The starting design is a 113-residue nanobody that lies across a helical face and a neighbouring strand of its target, Veg protein. The structures and binding effects described here are all computed, and nothing has been measured.

Target: MSTRLTLNSIRKSIEDHVGEKVKLRANGGRKKILENEGILESVHPSIFVVRLQKDTQRKVTYSYSDVLTKTVQLDFVG

Starting nanobody: DVQLVESGGGLVQPGGSLRLSCAASESIAGIFLLAWYRQGPGEQRELVAVIIDERNTNYADSVKGRFTISRDNAKNMVYLLMSNLRPEDTAVYYCNRNENGPWGQGTQVTVSS

The two are predicted to dock like this:
């Protein structure tokens, strides 16, 4: 119940940042930390899409639950 | 990495209030999600409060209406204002960006009758 409300709040807040530069840091398993930078390109009901800065032909998707539960850290300042 | 250091814990009577502080080593202005967790004796660590962006908050049911999370980007601080404290709130409280650590030392809150 509270998790569902939290996910909705995450989604709505992320929508406000479409077009902004975003840094993402996520646990890639075992001992690996995955870091990506790009532009928040679009939001969808369960996922959002980041276009990578280093390779603008590439996009990476993340779920809103990953932000809450899988240690995906978001920074929108830069 | 941003380092987060908790403080402000202590011994308080039931019904009392306490404000916990979380000092960040770097600017928190762009950090999307910040949270307080707690771990009671013999219990698993649990999410207590979350602040999403700068205004959207959510709370564990056990603390809703009694605890308030806030952030002050100018001072690089996150706060947890606790009121109407109960013995069940006794725990080490942690501030973090995610569920998997790394965890700081935390700050002990003890509510004793």
């Amino acid at each position: 119940m509270s998790t569902r409300l939290t996910l909705n709040s995450i989604r709505k807040s992320i929508e406000d940042h479409v077009g902004e530069k975003v840094k993402l840091r996520a646990n890639g398993g075992r001992k690996k930390i995955l870091e990506n930078e790009g532009i928040l390109e679009s939001v969808h009901p369960s996922i959002f899409v980041v276009r990578l800065q280093k390779d603008t032909q590439r996009k990476v998707t993340y779920s809103y639950s990953d932000v809450l539960t899988k240690t995906v850290q978001l920074d929108f300042v830069g | 990495d941003v380092q987060l250091v908790e403080s402000g814990g202590g011994l308080v009577q039931p019904g009392g209030s306490l404000r916990l502080s979380c000092a960040a080593s770097e600017s928190i202005a762009g950090i999307f999600l910040l949270a307080w967790y707690r771990q009671g004796p013999g219990e698993q660590r649990e999410l207590v409060a979350v602040i999403i962006d700068e205004r959207n908050t959510n709370y564990a049911d056990s603390v809703k209406g009694r605890f308030t999370i806030s952030r002050d980007n100018a001072k690089n601080m996150v706060y947890l204002l606790m009121s109407n404290l109960r013995p069940e709130d006794t725990a080490v409280y942690y501030c973090n960006r995610n569920e998997n650590g790394p965890w700081g030392q935390g700050t002990q809150v003890t509510v004793s009758s």

Numbering runs sequentially along each chain, without an antibody scheme. In the binder's CDR1, F32 nestles among target I10, S13, I14, V67, L74 and F76, while the backbones of G30 and F32 hydrogen-bond to target F76 and L74. CDR2 follows the helix from target T6 to H17. In CDR3, R97 forms a salt bridge with target D75, and the framework's D1 forms another with target R25. Each round makes swaps in the binder and compares the result with the template, the best design so far.

Q: Binder I31 grazes target L74 and D75, and V50 grazes target T6. What does I31V+V50I do?

A: It is predicted to be helpful and becomes the template. V31 stays peripheral, but I50 reaches target M1, and binder L33 gains target V67. The longer side chain at 50 may fill spare room, though the swaps are not tested separately.

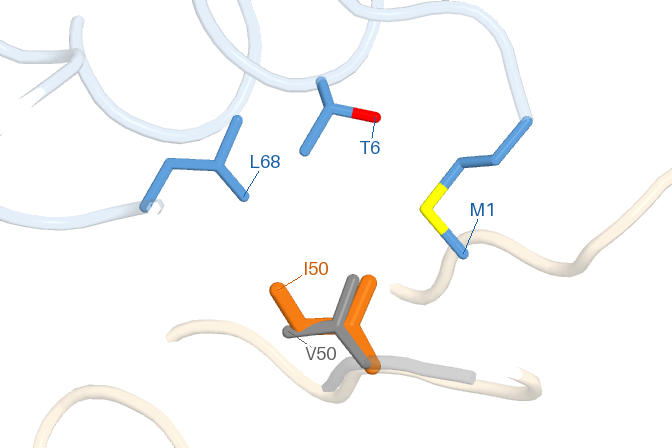
V50I near target M1, T6 and L68, with the old side chain gray, the new one orange and target residues blue. Throughout, dashed lines are the polar contacts of just the one model drawn; some don't hold up in repeat predictions, and the text doesn't count them.

Q: Binder F32 occupies the hydrophobic patch around target I10 and L74, while R97 now only brushes target Q73. How does F32L+R97E fare?

A: It is far inferior by the score. No reliable binding arrangement emerges. Leucine may underfill the ring's site, and glutamate could repel target D75, so either swap might be responsible.

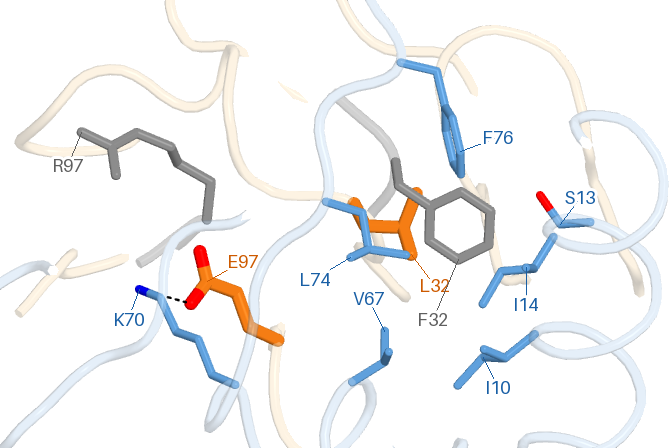
F32L+R97E with target I10, I14, V67, K70, L74 and F76.

Q: Binder L33 rests on target V67, and I52 on target S9 and I10. What about L33F+I52V?

A: The pair is expected to reduce affinity sharply, and the nanobody cannot be placed with confidence. One side chain grows and the other shrinks, which may spoil a close fit against the target's helices.

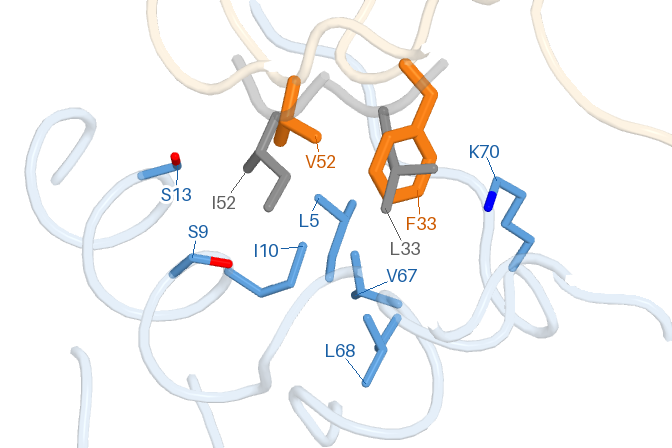
L33F+I52V with target S9, I10, V67 and L68.

Q: Binder I50 touches target M1, with I52 nearby on target S9 and I10. What follows from I50P+I52S?

A: The change is predicted to be very harmful, leaving the pose uncertain. Proline removes a backbone hydrogen-bond donor and may distort the binder's strand, while serine gives up nonpolar surface that probably suits target I10.

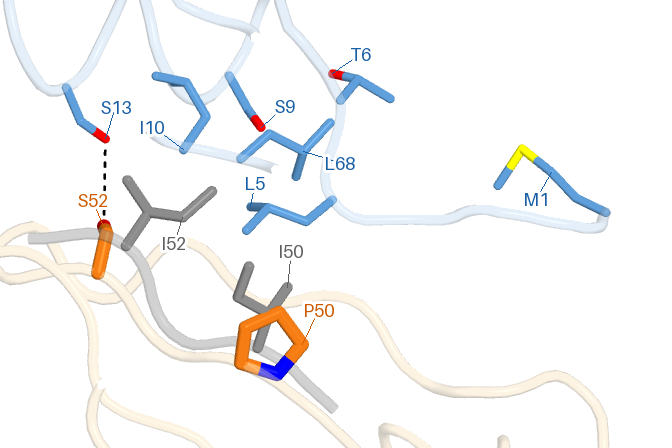
I50P+I52S with target M1, T6, S9 and I10.

Q: Binder V31 skims target L74 and D75, and N58 lies against target M1. What happens with V31K+N58Y?

A: This variant scores far below the template. Without a trustworthy pose, contacts cannot explain why, although a new charge at 31 or a bulky ring at 58 may fit poorly.

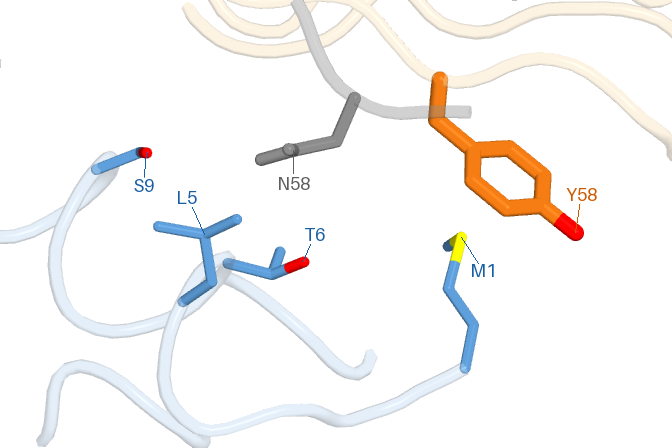
N58Y with target M1, L5, T6 and S9.

Q: Binder G30 bonds to the backbone of target F76, N58 touches target M1, and N100 hardly reaches target N27 and K70. How does G30N+N58E+N100L compare?

A: It is expected to enhance affinity greatly, and all three swaps enter the template. N30 keeps the backbone bond and leans on target F76 and V77. E58 touches target M1 and T6 and hydrogen-bonds to S9. L100 settles among target N27, I33, K70 and Q73, where isoleucine and the carbon stems of polar side chains plausibly welcome a leucine.

Elsewhere, binder N98 gains bonds to the backbone of target V67 and T69, binder L33 shifts from target V67 to I10, and I50 leaves target M1. The broader interface probably explains the gain, but no single swap can claim it.

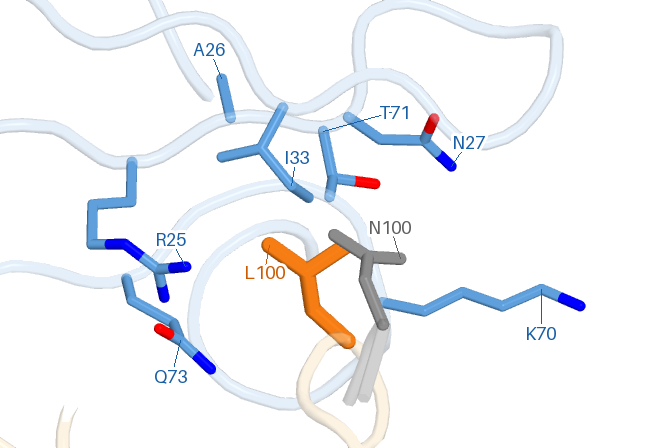
N100L with target N27, I33, K70 and Q73.

Q: Binder N56 hydrogen-bonds to target S13, and Y59 grazes target M1. E99 shares a backbone bond with target T69 and lies against K70. What does N56G+Y59W+E99R bring?

A: The set is predicted to be strongly harmful. G56 and W59 make no lasting contact. R99 still touches target K70, but both it and binder N98 lose their bonds to target T69. Lost hydrogen bonds and a positive charge beside lysine are plausible causes.

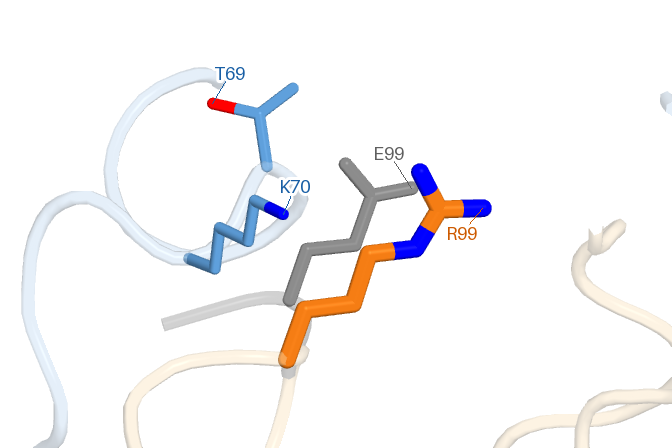
E99R with target T69 and K70.

Q: Binder N30 sits against target F76 and V77, and Y59 is at the fringe of target M1. Does N30D+Y59L make a difference?

A: By the score, it is much inferior. Both new residues keep the old contacts, yet binder N98 loses its hold on target V67 and T69. Aspartate near target D75 might be repelled, but the local contacts do not explain that remote loss.

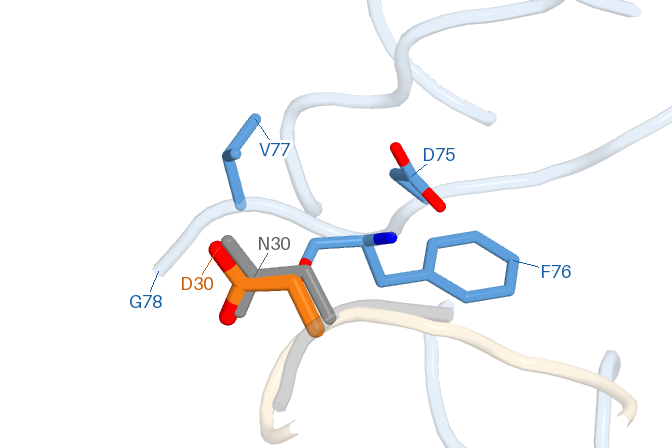
N30D with target D75, F76, V77 and G78.

Q: Binder R97, though near the positive target R25, pairs with D75, bonds to the backbone of L74 and touches Q73. Binder L100 fills the site by target I33. What comes of R97S+L100W?

A: A large reduction in affinity is expected. S97 only brushes target K70 and Q73, so the salt bridge and hydrogen bond are gone. W100 meets target R25, I33 and Q73 but leaves N27 and K70, and binder N98 loses its bonds to target V67 and T69. Serine seems too short, and tryptophan may be too large.

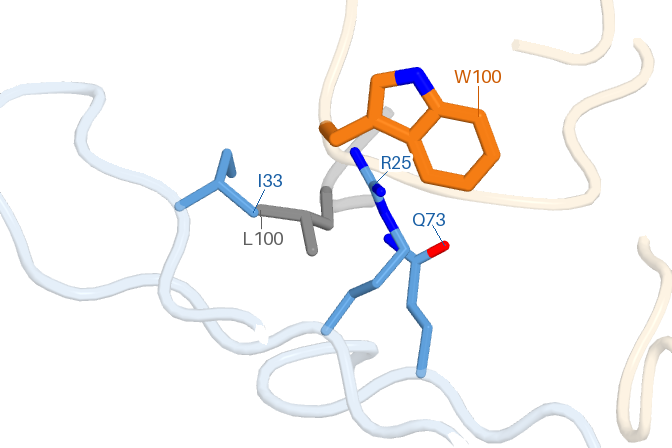
L100W with target R25, I33 and Q73, the old binder laid onto the new pose.

Q: Binder V31 lightly touches target L74 and D75, and L33 contacts target I10. How does V31D+L33F turn out?

A: It is predicted to do considerable harm, and no dependable pose results. Both variants containing F33 behave this way, which suggests crowding, though each carries another swap. Here, aspartate near target D75 could also contribute.

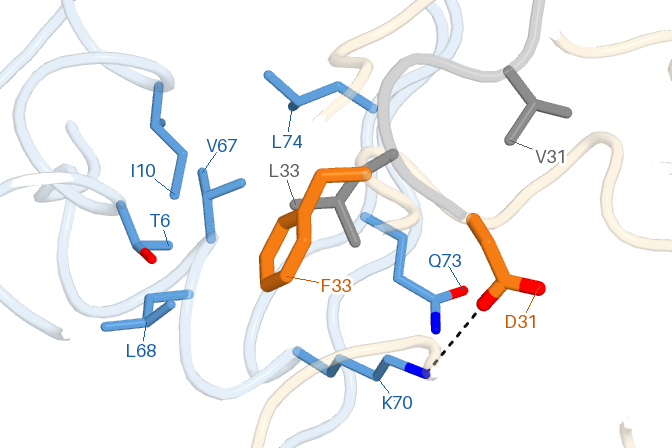
V31D+L33F with target I10, V67, Q73 and L74.

Q: Binder D53 touches and hydrogen-bonds to target H17, while L100 lies among target N27, I33, K70 and Q73. What is the effect of D53E+L100F?

A: The pair is predicted to be harmless, scoring about level with the template, which stays in place. E53 preserves the histidine interaction, and F100 keeps leucine's partners and adds target A26. Each swap retains the chemistry of its position, which may be why little changes.

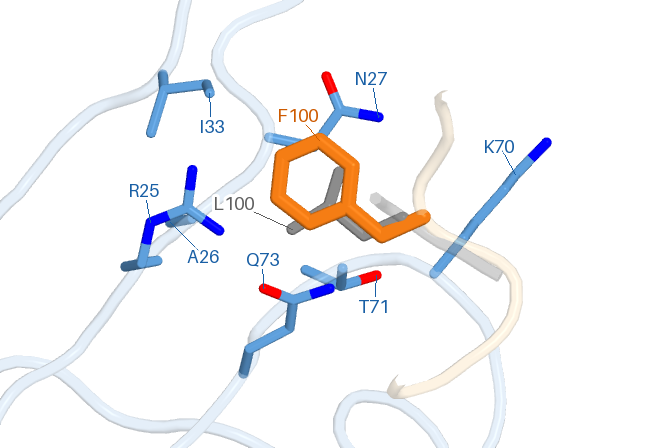
L100F with target A26, N27, I33, K70 and Q73.

Q: Binder Y59 skims target M1. N98 bonds to the backbone of target V67, T69 and V72, and also to Q73. What does Y59M+N98Y do?

A: It is expected to reduce affinity severely, and the binding arrangement becomes uncertain. Asparagine's compact amide both donates and accepts hydrogen bonds, and tyrosine probably cannot reproduce that network in the same space. M59 may share the blame.

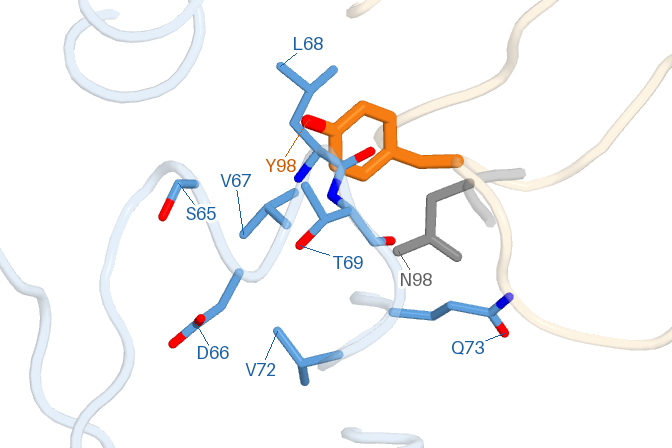
N98Y with target V67, T69, V72 and Q73, the variant laid onto the earlier design's pose.

Q: Binder Y59 has only its faint contact with target M1, whereas R97 engages target Q73, L74 and D75. What about Y59F+R97Y?

A: This pair is far inferior by the score and yields no convincing pose. Tyrosine cannot form the salt bridge, a likely cost. Still, every variant replacing Y59 has also fared badly, always alongside other swaps, so its role remains unresolved.

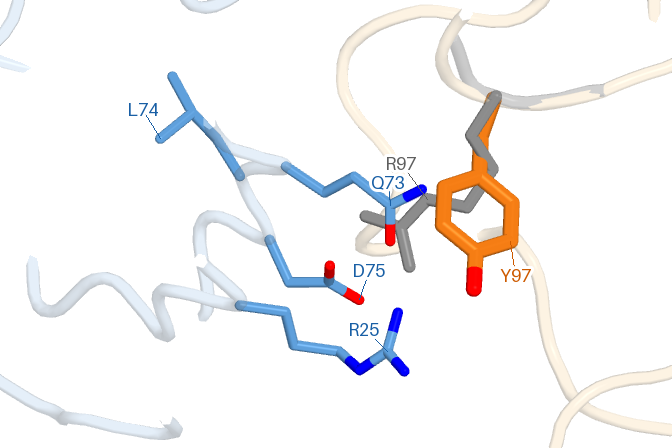
R97Y with target R25, Q73, L74 and D75, the variant laid onto the earlier design's pose.

Q: Binder E58 touches target M1 and T6 and bonds to S9, while G101 has no stable partner. How does E58V+G101S fare?

A: It is expected to enhance affinity and takes over as the template. V58 keeps only target M1, while S101 hydrogen-bonds to target Q73. Binder N56 gains a bond to the backbone of target S9, and N98 loses one to T69. The new bonds may outweigh the losses, and glutamate at 58 appears dispensable.

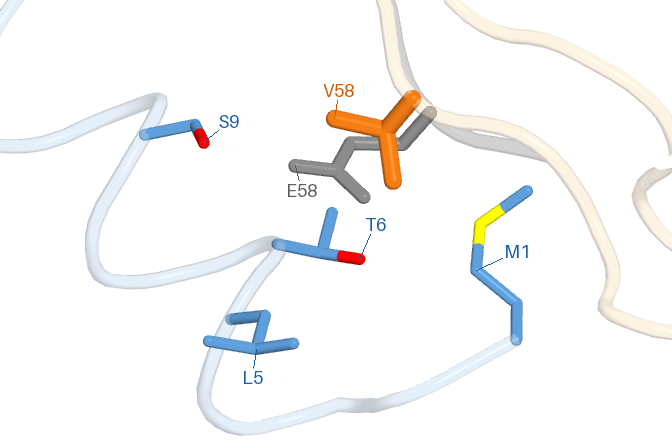
E58V with target M1, L5, T6 and S9.

Q: Binder D53 bonds to target H17, V58 touches target M1, and L100 contacts target A26, N27, I33, K70 and Q73. What follows from D53T+V58L+L100T?

A: The combination is predicted to be very harmful. L58 extends to target T6 and S9, but T53 loses the histidine bond and T100 merely grazes target K70. Binder N98 gains a bond to target K70 while letting go of V67 and T69, and E99 loses its T69 bond. Threonine probably lacks the charge for one site and the bulk for the other.

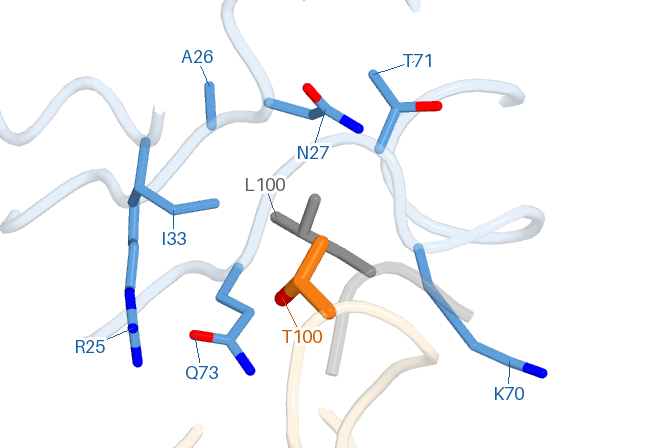
L100T with target A26, N27, I33, K70 and Q73.

Q: Binder L100 occupies the site by target I33, and S101 bonds to target Q73. What happens with L100F+S101G?

A: The variant is much inferior by the score. F100 touches only target K70, G101 has no steady partner, and binder N56 loses its bond to target S9. The same F100 and G101 were tolerated alongside E53 and E58, so the fit seems to depend on the rest of the binder, in a way the contacts do not explain.

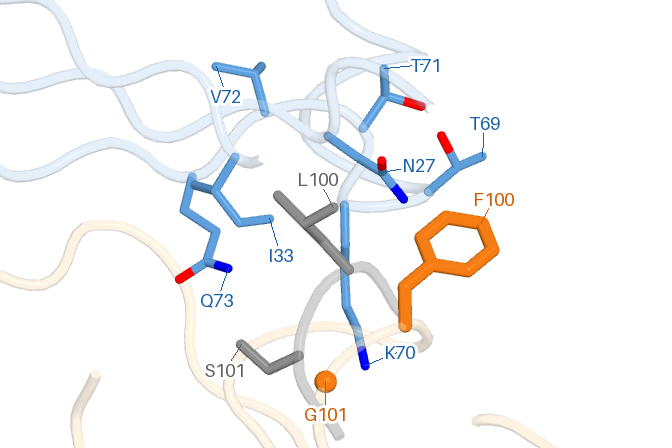
L100F+S101G with target N27, I33, K70 and Q73.

The best design overall comes from round 14 and carries G30N+I31V+V50I+N58V+N100L+G101S relative to the start. It is far superior by the score, and its interface is predicted with confidence.

Final nanobody: DVQLVESGGGLVQPGGSLRLSCAASESIANVFLLAWYRQGPGEQRELVAIIIDERNTVYADSVKGRFTISRDNAKNMVYLLMSNLRPEDTAVYYCNRNELSPWGQGTQVTVSS

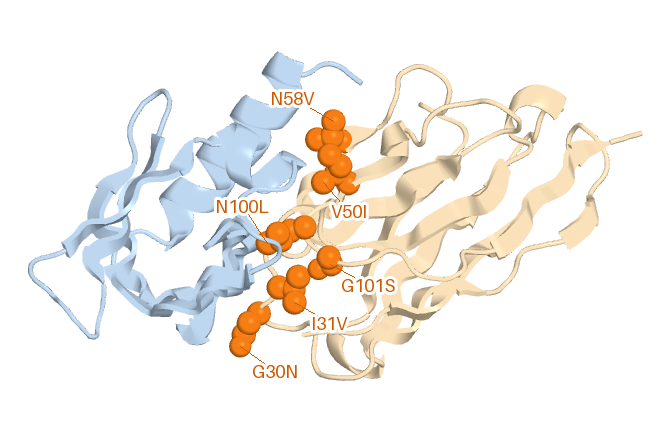
The final complex, with the target pale blue, the binder pale orange and side chains that differ from the start as orange spheres.

What does this target want from a binder? Because swaps come in groups, individual preferences remain inferences. The predictions favor an aromatic F32 in the hydrophobic patch, with aliphatic L33 and I52 against target I10, and I50 and V58 by target M1. Along the helix, they favor an acid at binder 53 for target H17 and the N56 amide for target S9 and S13. Binder N30 pairs with the target's strand at F76.

In CDR3, they favor a positive R97 for target D75, a compact N98 for the backbone around target V67 to V72, and an acidic E99 beside target K70. Binder position 100 suits leucine, with phenylalanine tolerated only in one setting, and S101 supplies a hydroxyl for target Q73.

The predictions argue against combinations that add acids near target D75, put rings at binder 33, 58 or 98, introduce proline at 50, shrink 52 or 100, or replace R97 or Y59.